Interviewer: What surface does the binder cover on this target, the Metanogen output domain-containing protein from a Candidatus Lokiarchaeota archaeon?

The target sequence is MKKNKRVKQLKFIASIFNLALNEIQDTLGFETLTMIFRRVGEASGLSIAEKFKGRYTTIKDFGNALIRYVINPIIGDGKSQLIEEGDKIIFKLDACPYKKAGGFPIQDMSFFCHYTEGMIDTAIKTAFPDLNYQTNPAKLIANGCEHCKFVISKQI

The starting minibinder is DDDDDDDDDDDKLDKLIDAILAPIITILSDIEELRKIKKKSDDGKDDDDDEKKIKYNIKKIIKAFRTMFNILFQAVKYLVKDLDDDDD

Designer: A helical, largely hydrophobic face. The binder's first helix runs from target Arg6 past Ile13 and Ala20 to Leu28, while its second covers Phe17, Ile36, Phe37, Val40 and Tyr115. The structures and the effect of each replacement are computed predictions, not measurements.

Interviewer: What happens with Ile17Trp and Val76Met in the binder?

Designer: The variant underperforms in silico against the starting design, our template. Ile17 rests on target Arg6 and Gln9, and Val76 grazes Pro73. With both enlarged, no reliable binding arrangement emerges. Crowding is plausible, but either replacement could be responsible.

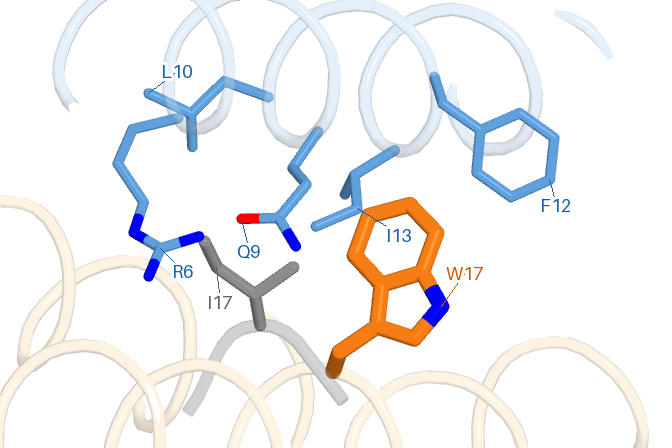
Ile17Trp near target Arg6, Gln9 and Ile13, with the old side chain gray, the new one orange and target residues blue. Only one of the repeated predictions is pictured each time, with dashes for its possible hydrogen bonds; the text counts only contacts that most of the models share.

Interviewer: And Ile61Tyr with Phe65Tyr?

Designer: That pair is predicted to be deleterious. On the second helix, Ile61 contacts target Ile36, and Phe65 sits among Phe17, Ile24, Ile36, Phe37 and Val40. The tyrosines bring polar hydroxyls to this oily patch, and the binder's placement becomes uncertain.

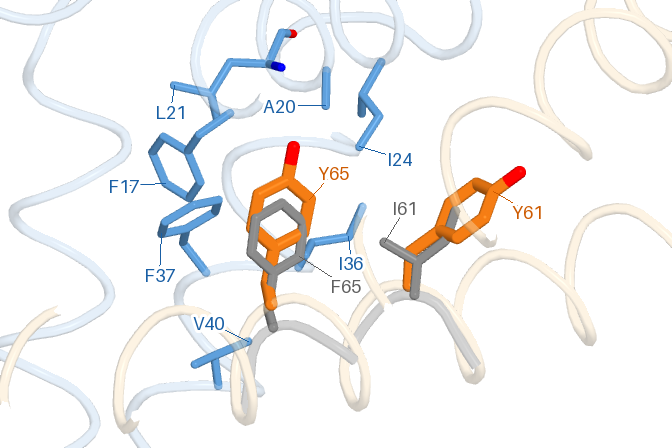
Ile61Tyr and Phe65Tyr beside target Phe17, Ile36 and Phe37.

Interviewer: What about Phe65Tyr alone?

Designer: Predicted affinity decreases. Tyr65 keeps most of the phenylalanine's neighbors but loses target Ile36, and binder Leu28 leaves target Ala20. Burying a hydroxyl probably carries a cost. The complex stays well defined, which suggests Tyr61 contributes to the previous variant's uncertain placement.

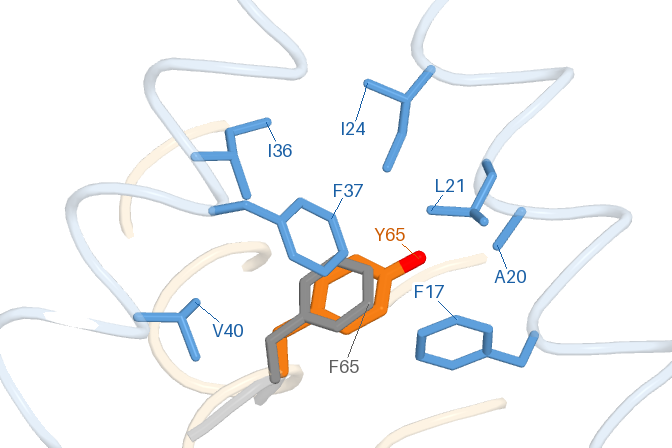
Phe65Tyr among target Phe17, Ile24, Phe37 and Val40.

Interviewer: How does Leu28Asp fare on the first helix?

Designer: It is predicted to be damaging. Leu28 lies against target Leu19 and Ala20, whereas the aspartate variant has no dependable fit. Those nonpolar neighbors probably cannot compensate a charge for the water it gives up.

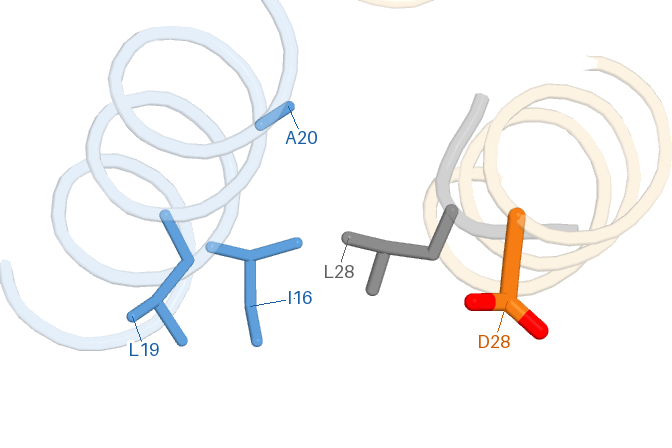
Leu28Asp next to target Ile16, Leu19 and Ala20.

Interviewer: And next door, Ile27Val?

Designer: This outperforms the template in silico and takes its place. Ile27 only brushes target Ala20, but Val27 nestles against target Ile24, and binder Ile24 gains target Phe17. Trimming a carbon may let the helix seat more snugly.

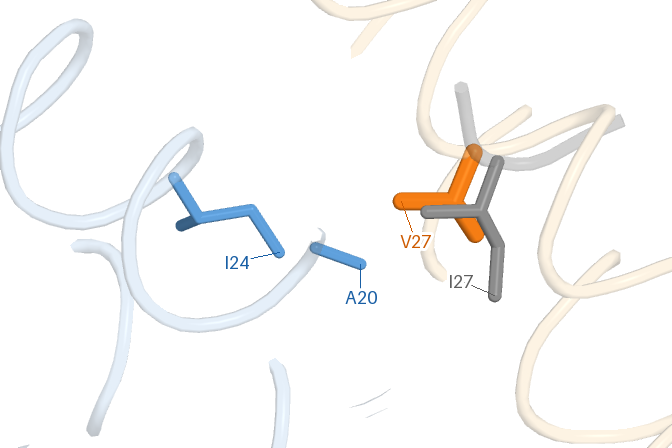
Ile27Val facing target Ala20 and Ile24.

Interviewer: What comes of Ile20Val with Lys38Leu?

Designer: Together they are predicted to be deleterious. Val20 still meets target Ile13, and Leu38, like the lysine, hardly reaches Thr27. A salt bridge from binder Asp82 to target Arg6 disappears, but the local contacts explain little.

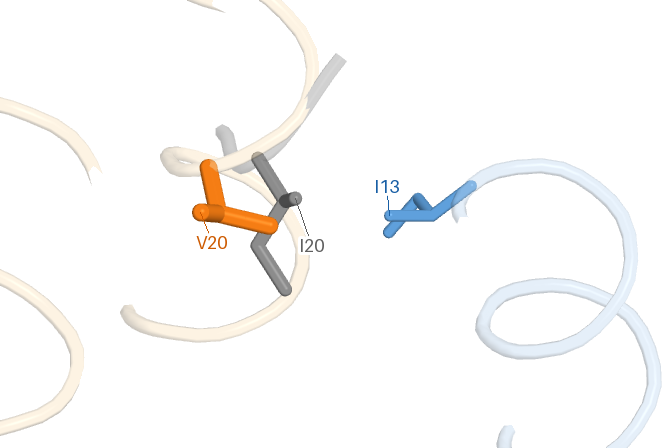
Ile20Val beside target Ile13.

Interviewer: How about Leu28Lys with Arg35Phe?

Designer: Predicted affinity decreases sharply. In the template, Leu28 covers target Leu19 and Ala20, and Arg35 leans on Thr27. The variant adds charge at a nonpolar site and removes it near acidic target Glu23. Either could explain why no convincing complex forms.

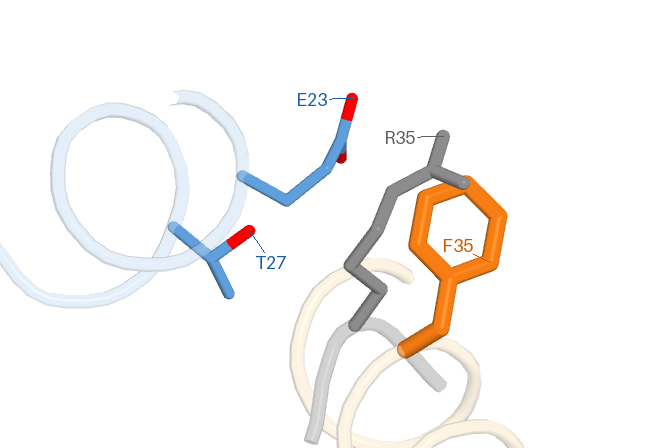
Arg35Phe near target Glu23 and Thr27, with the variant laid onto the template's pose.

Interviewer: And Arg35Thr by itself?

Designer: It is predicted to be highly damaging, leaving the binder without a settled position. Arginine lies along target Thr27 and, in the starting design, forms a salt bridge with Glu23. Short, neutral threonine probably lacks the reach and charge for that role.

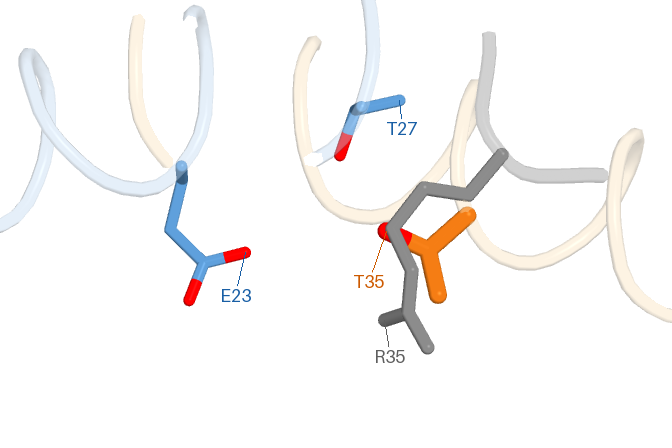
Arg35Thr near target Glu23 and Thr27.

Interviewer: What of Val27Lys with Ile62Glu?

Designer: The variant underperforms badly in silico. Val27 contacts target Ile24, and Ile62 contacts Ile36 and Arg39. Glutamate might in principle pair with that arginine, but no credible arrangement appears. Both replacements put charge against hydrophobic surface, so neither can be singled out.

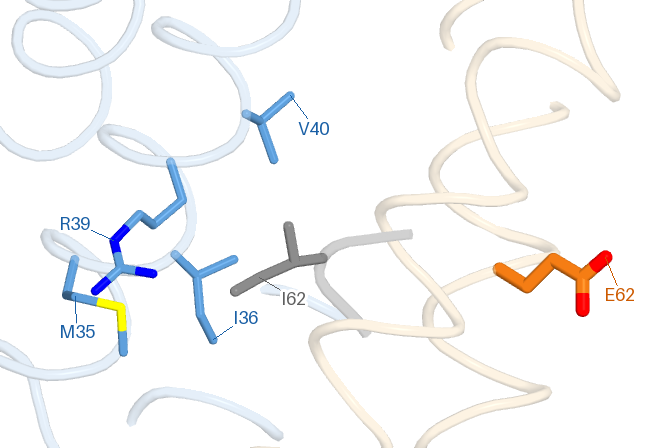
Ile62Glu near target Ile36 and Arg39, with the variant laid onto the template's pose.

Interviewer: Does Pro23Asn change anything?

Designer: It is predicted to be neutral, so the template stays. Neither residue holds a lasting target contact at this first-helix position. Binder Val27 slips off target Ile24, with little apparent cost.

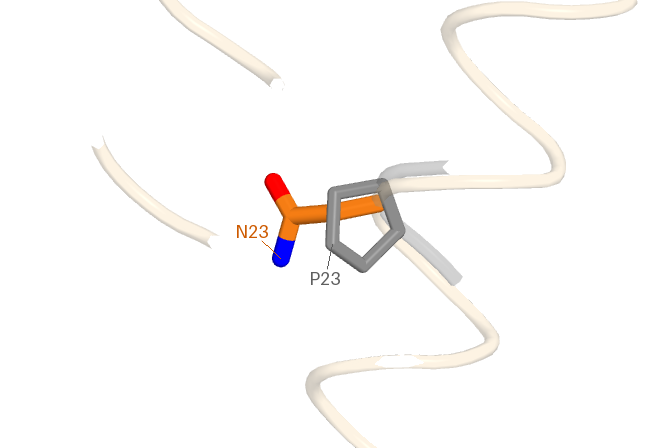
Pro23Asn, with no target residue close enough to draw.

Interviewer: And Ile24Arg with Ile61Tyr?

Designer: A large decrease in predicted affinity follows. Binder Ile24 sits on target Ile16 and Phe17, and Ile61 on Ile36. The variant cannot be placed reliably, perhaps because of a buried charge, the bulky tyrosine, or both.

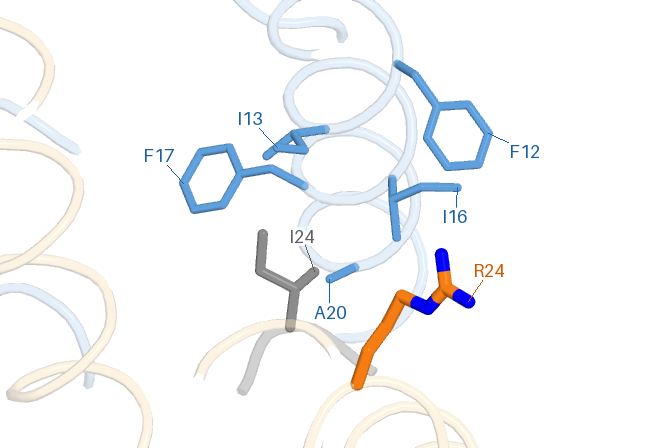
Ile24Arg near target Ile16 and Phe17, with the variant laid onto the template's pose.

Interviewer: Near the binder's C-terminus, what does Asp86Gln do?

Designer: It is predicted to be tolerated, without any advantage. Asp86 forms a salt bridge with target Lys3, while glutamine makes no persistent contact, and Val27 again leaves target Ile24. Binder Asp11 and Asp14 pair with target Lys2, possibly compensating.

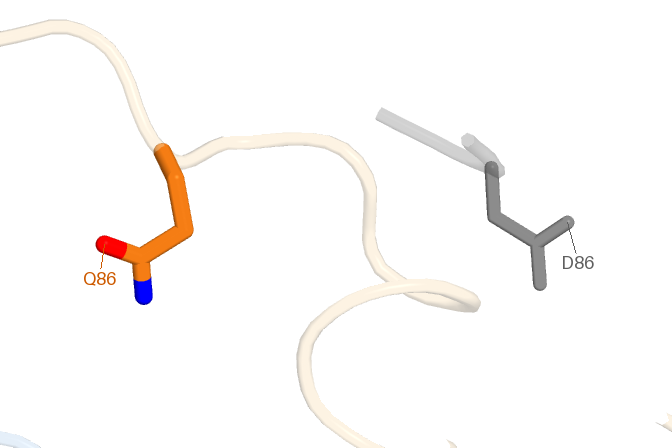
Asp86Gln, with the old binder laid onto the new pose and no target residue close enough to draw.

Interviewer: And Asp86Leu?

Designer: Predicted affinity is about unchanged. Leucine also lets go of target Lys3, but binder Asp85 takes over the salt bridge. The acidic tail seems to have partners to spare.

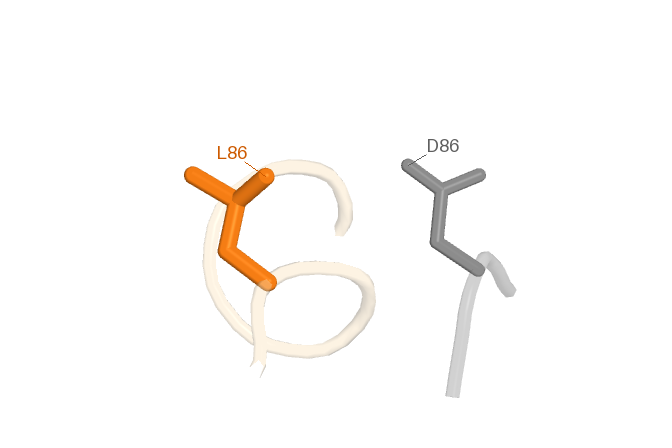
Asp86Leu, with the old binder laid onto the new pose and no target residue within drawing range.

Interviewer: Back on the first helix, how does Ile31Asp do?

Designer: It is predicted to be strongly deleterious. Ile31 fits against target Glu23, Ile24 and Thr27, and with aspartate the docking becomes unreliable. It likely sacrifices hydrophobic packing while repelling Glu23.

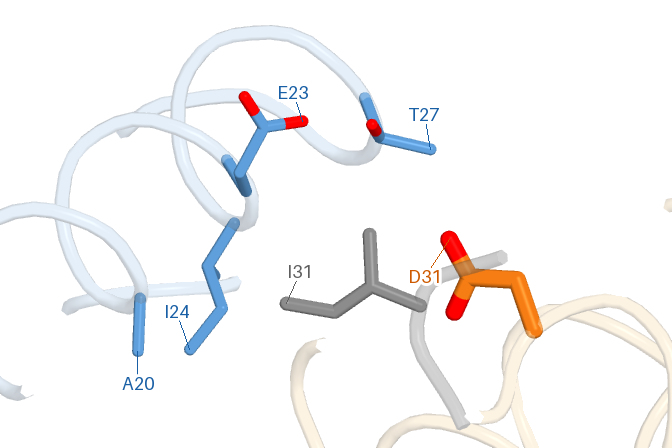
Ile31Asp near target Glu23, Ile24 and Thr27, with the variant laid onto the template's pose.

Interviewer: What about Asp86Glu?

Designer: That is predicted to be neutral too. Glutamate still touches target Lys3 but loses the salt bridge, which appears dispensable. The template keeps Asp86.

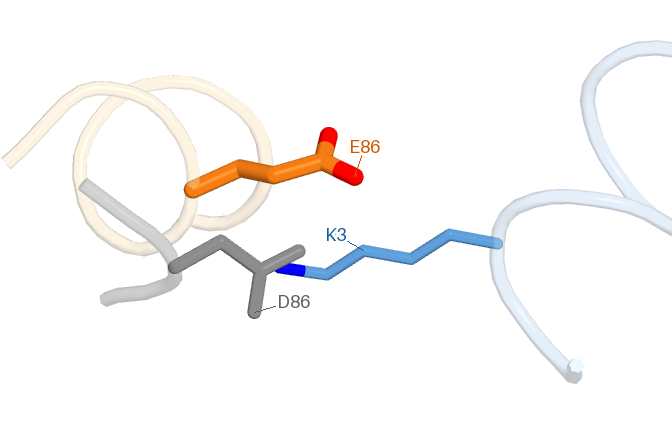
Asp86Glu beside target Lys3.

Interviewer: And Phe65Val with Lys77Ile?

Designer: The pair is predicted to be beneficial and becomes the template. Val65 retains target Ile36, Phe37 and Val40 but gives up Phe17 and Ile24. Where Lys77 has no stable partner, Ile77 meets target Pro73 and Ile74.

The binder also shifts. Its Leu13 and Asp14 gain target Gln9, and its Ile17 gains Phe12, while its Ile24, Leu28 and Ile61 lose target Phe17, Ala20 and Ile36, respectively. The gain could come from either replacement or their combination.

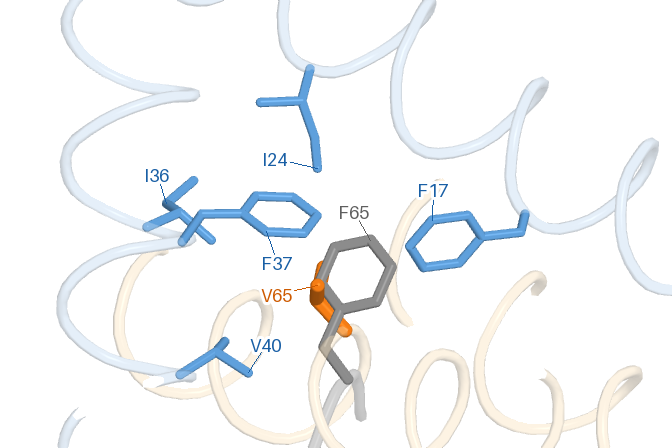
Phe65Val among target Phe17, Ile36, Phe37 and Val40.

Interviewer: What does Val27Ala do?

Designer: Predicted affinity decreases steeply. Val27 now spans target Ala20 and Ile24, and alanine yields no trustworthy complex. Given the isoleucine result, this site seems selective for size, with alanine too small to fill it.

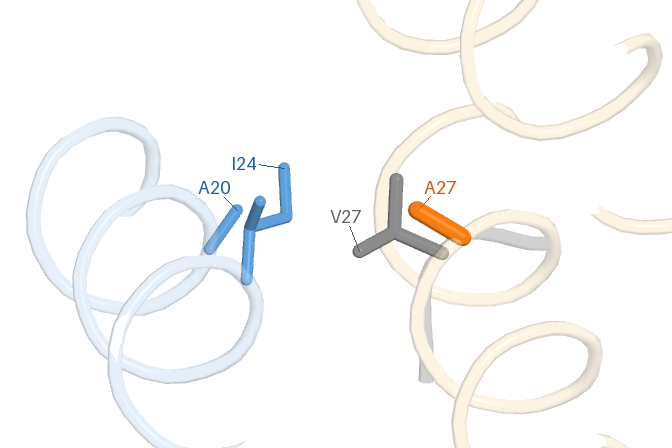
Val27Ala facing target Ala20 and Ile24.

Interviewer: And Phe73Met on the second helix?

Designer: It is predicted to be advantageous and is carried forward. Methionine keeps the phenylalanine's contacts with target Ile74 and Pro97 but loses Phe112. Binder Phe69 also loses target Phe37, and Val76 loses Leu10. A flexible side chain may fit more comfortably, though these losses don't explain the gain.

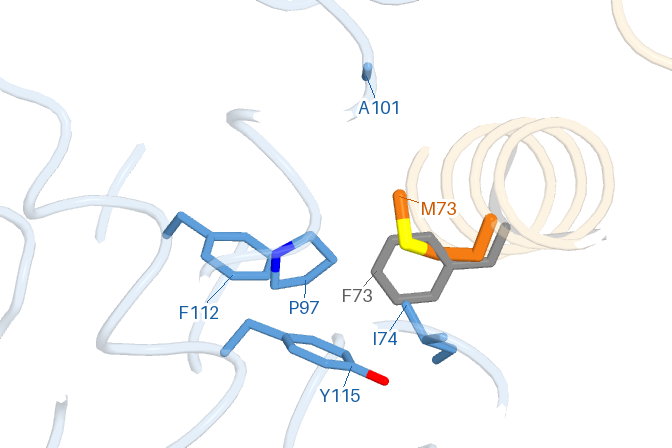
Phe73Met near target Ile74, Pro97 and Phe112.

Interviewer: Which design is best overall?

Designer: The one combining Ile27Val, Phe65Val, Phe73Met and Lys77Ile. It far outperforms the starting design in silico, with a confidently modelled interface.

Its sequence is DDDDDDDDDDDKLDKLIDAILAPIITVLSDIEELRKIKKKSDDGKDDDDDEKKIKYNIKKIIKAVRTMFNILMQAVIYLVKDLDDDDD

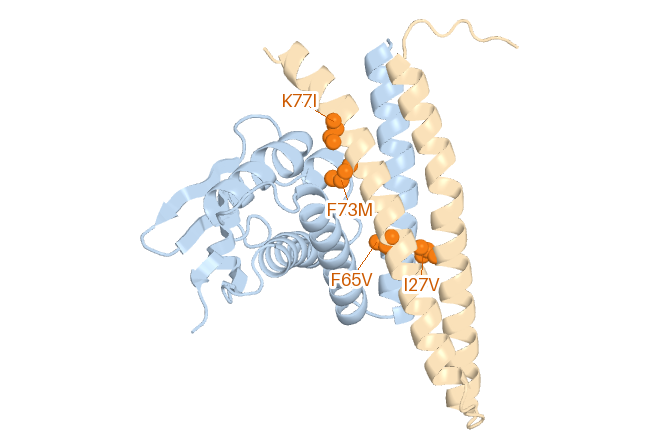
The final complex, with the target pale blue, the binder pale orange and side chains that differ from the start as orange spheres.

Interviewer: So what does this target want from a binder?

Designer: The predictions favor nonpolar side chains of well-matched size. On the first helix, binder Ile17, Ile20, Ile24, Val27, Leu28 and Ile31 follow the target from Gln9 to Thr27, with valine preferred at position 27. Arg35 supplies a long, positive partner for target Glu23.

On the second helix, binder Ile62 and Val65 cover target Ile36, while Met68, Phe69 and Leu72 surround Phe17. Met73 and Ile77 extend the packing to target Ile74, although Val65 and Ile77 are supported only as a pair. Acidic residues near the binder's ends complement target Lys2, Lys3 and Arg6, yet position 86 accepts varied chemistry, and position 23 tolerates asparagine.

The predictions argue against aspartate at binder positions 28 and 31, alanine at 27, threonine at 35 and tyrosine at 65. More tentatively, since the evidence comes from paired replacements, they discourage charge at 24, 27 and 62 and bulky aromatics at 17 and 61.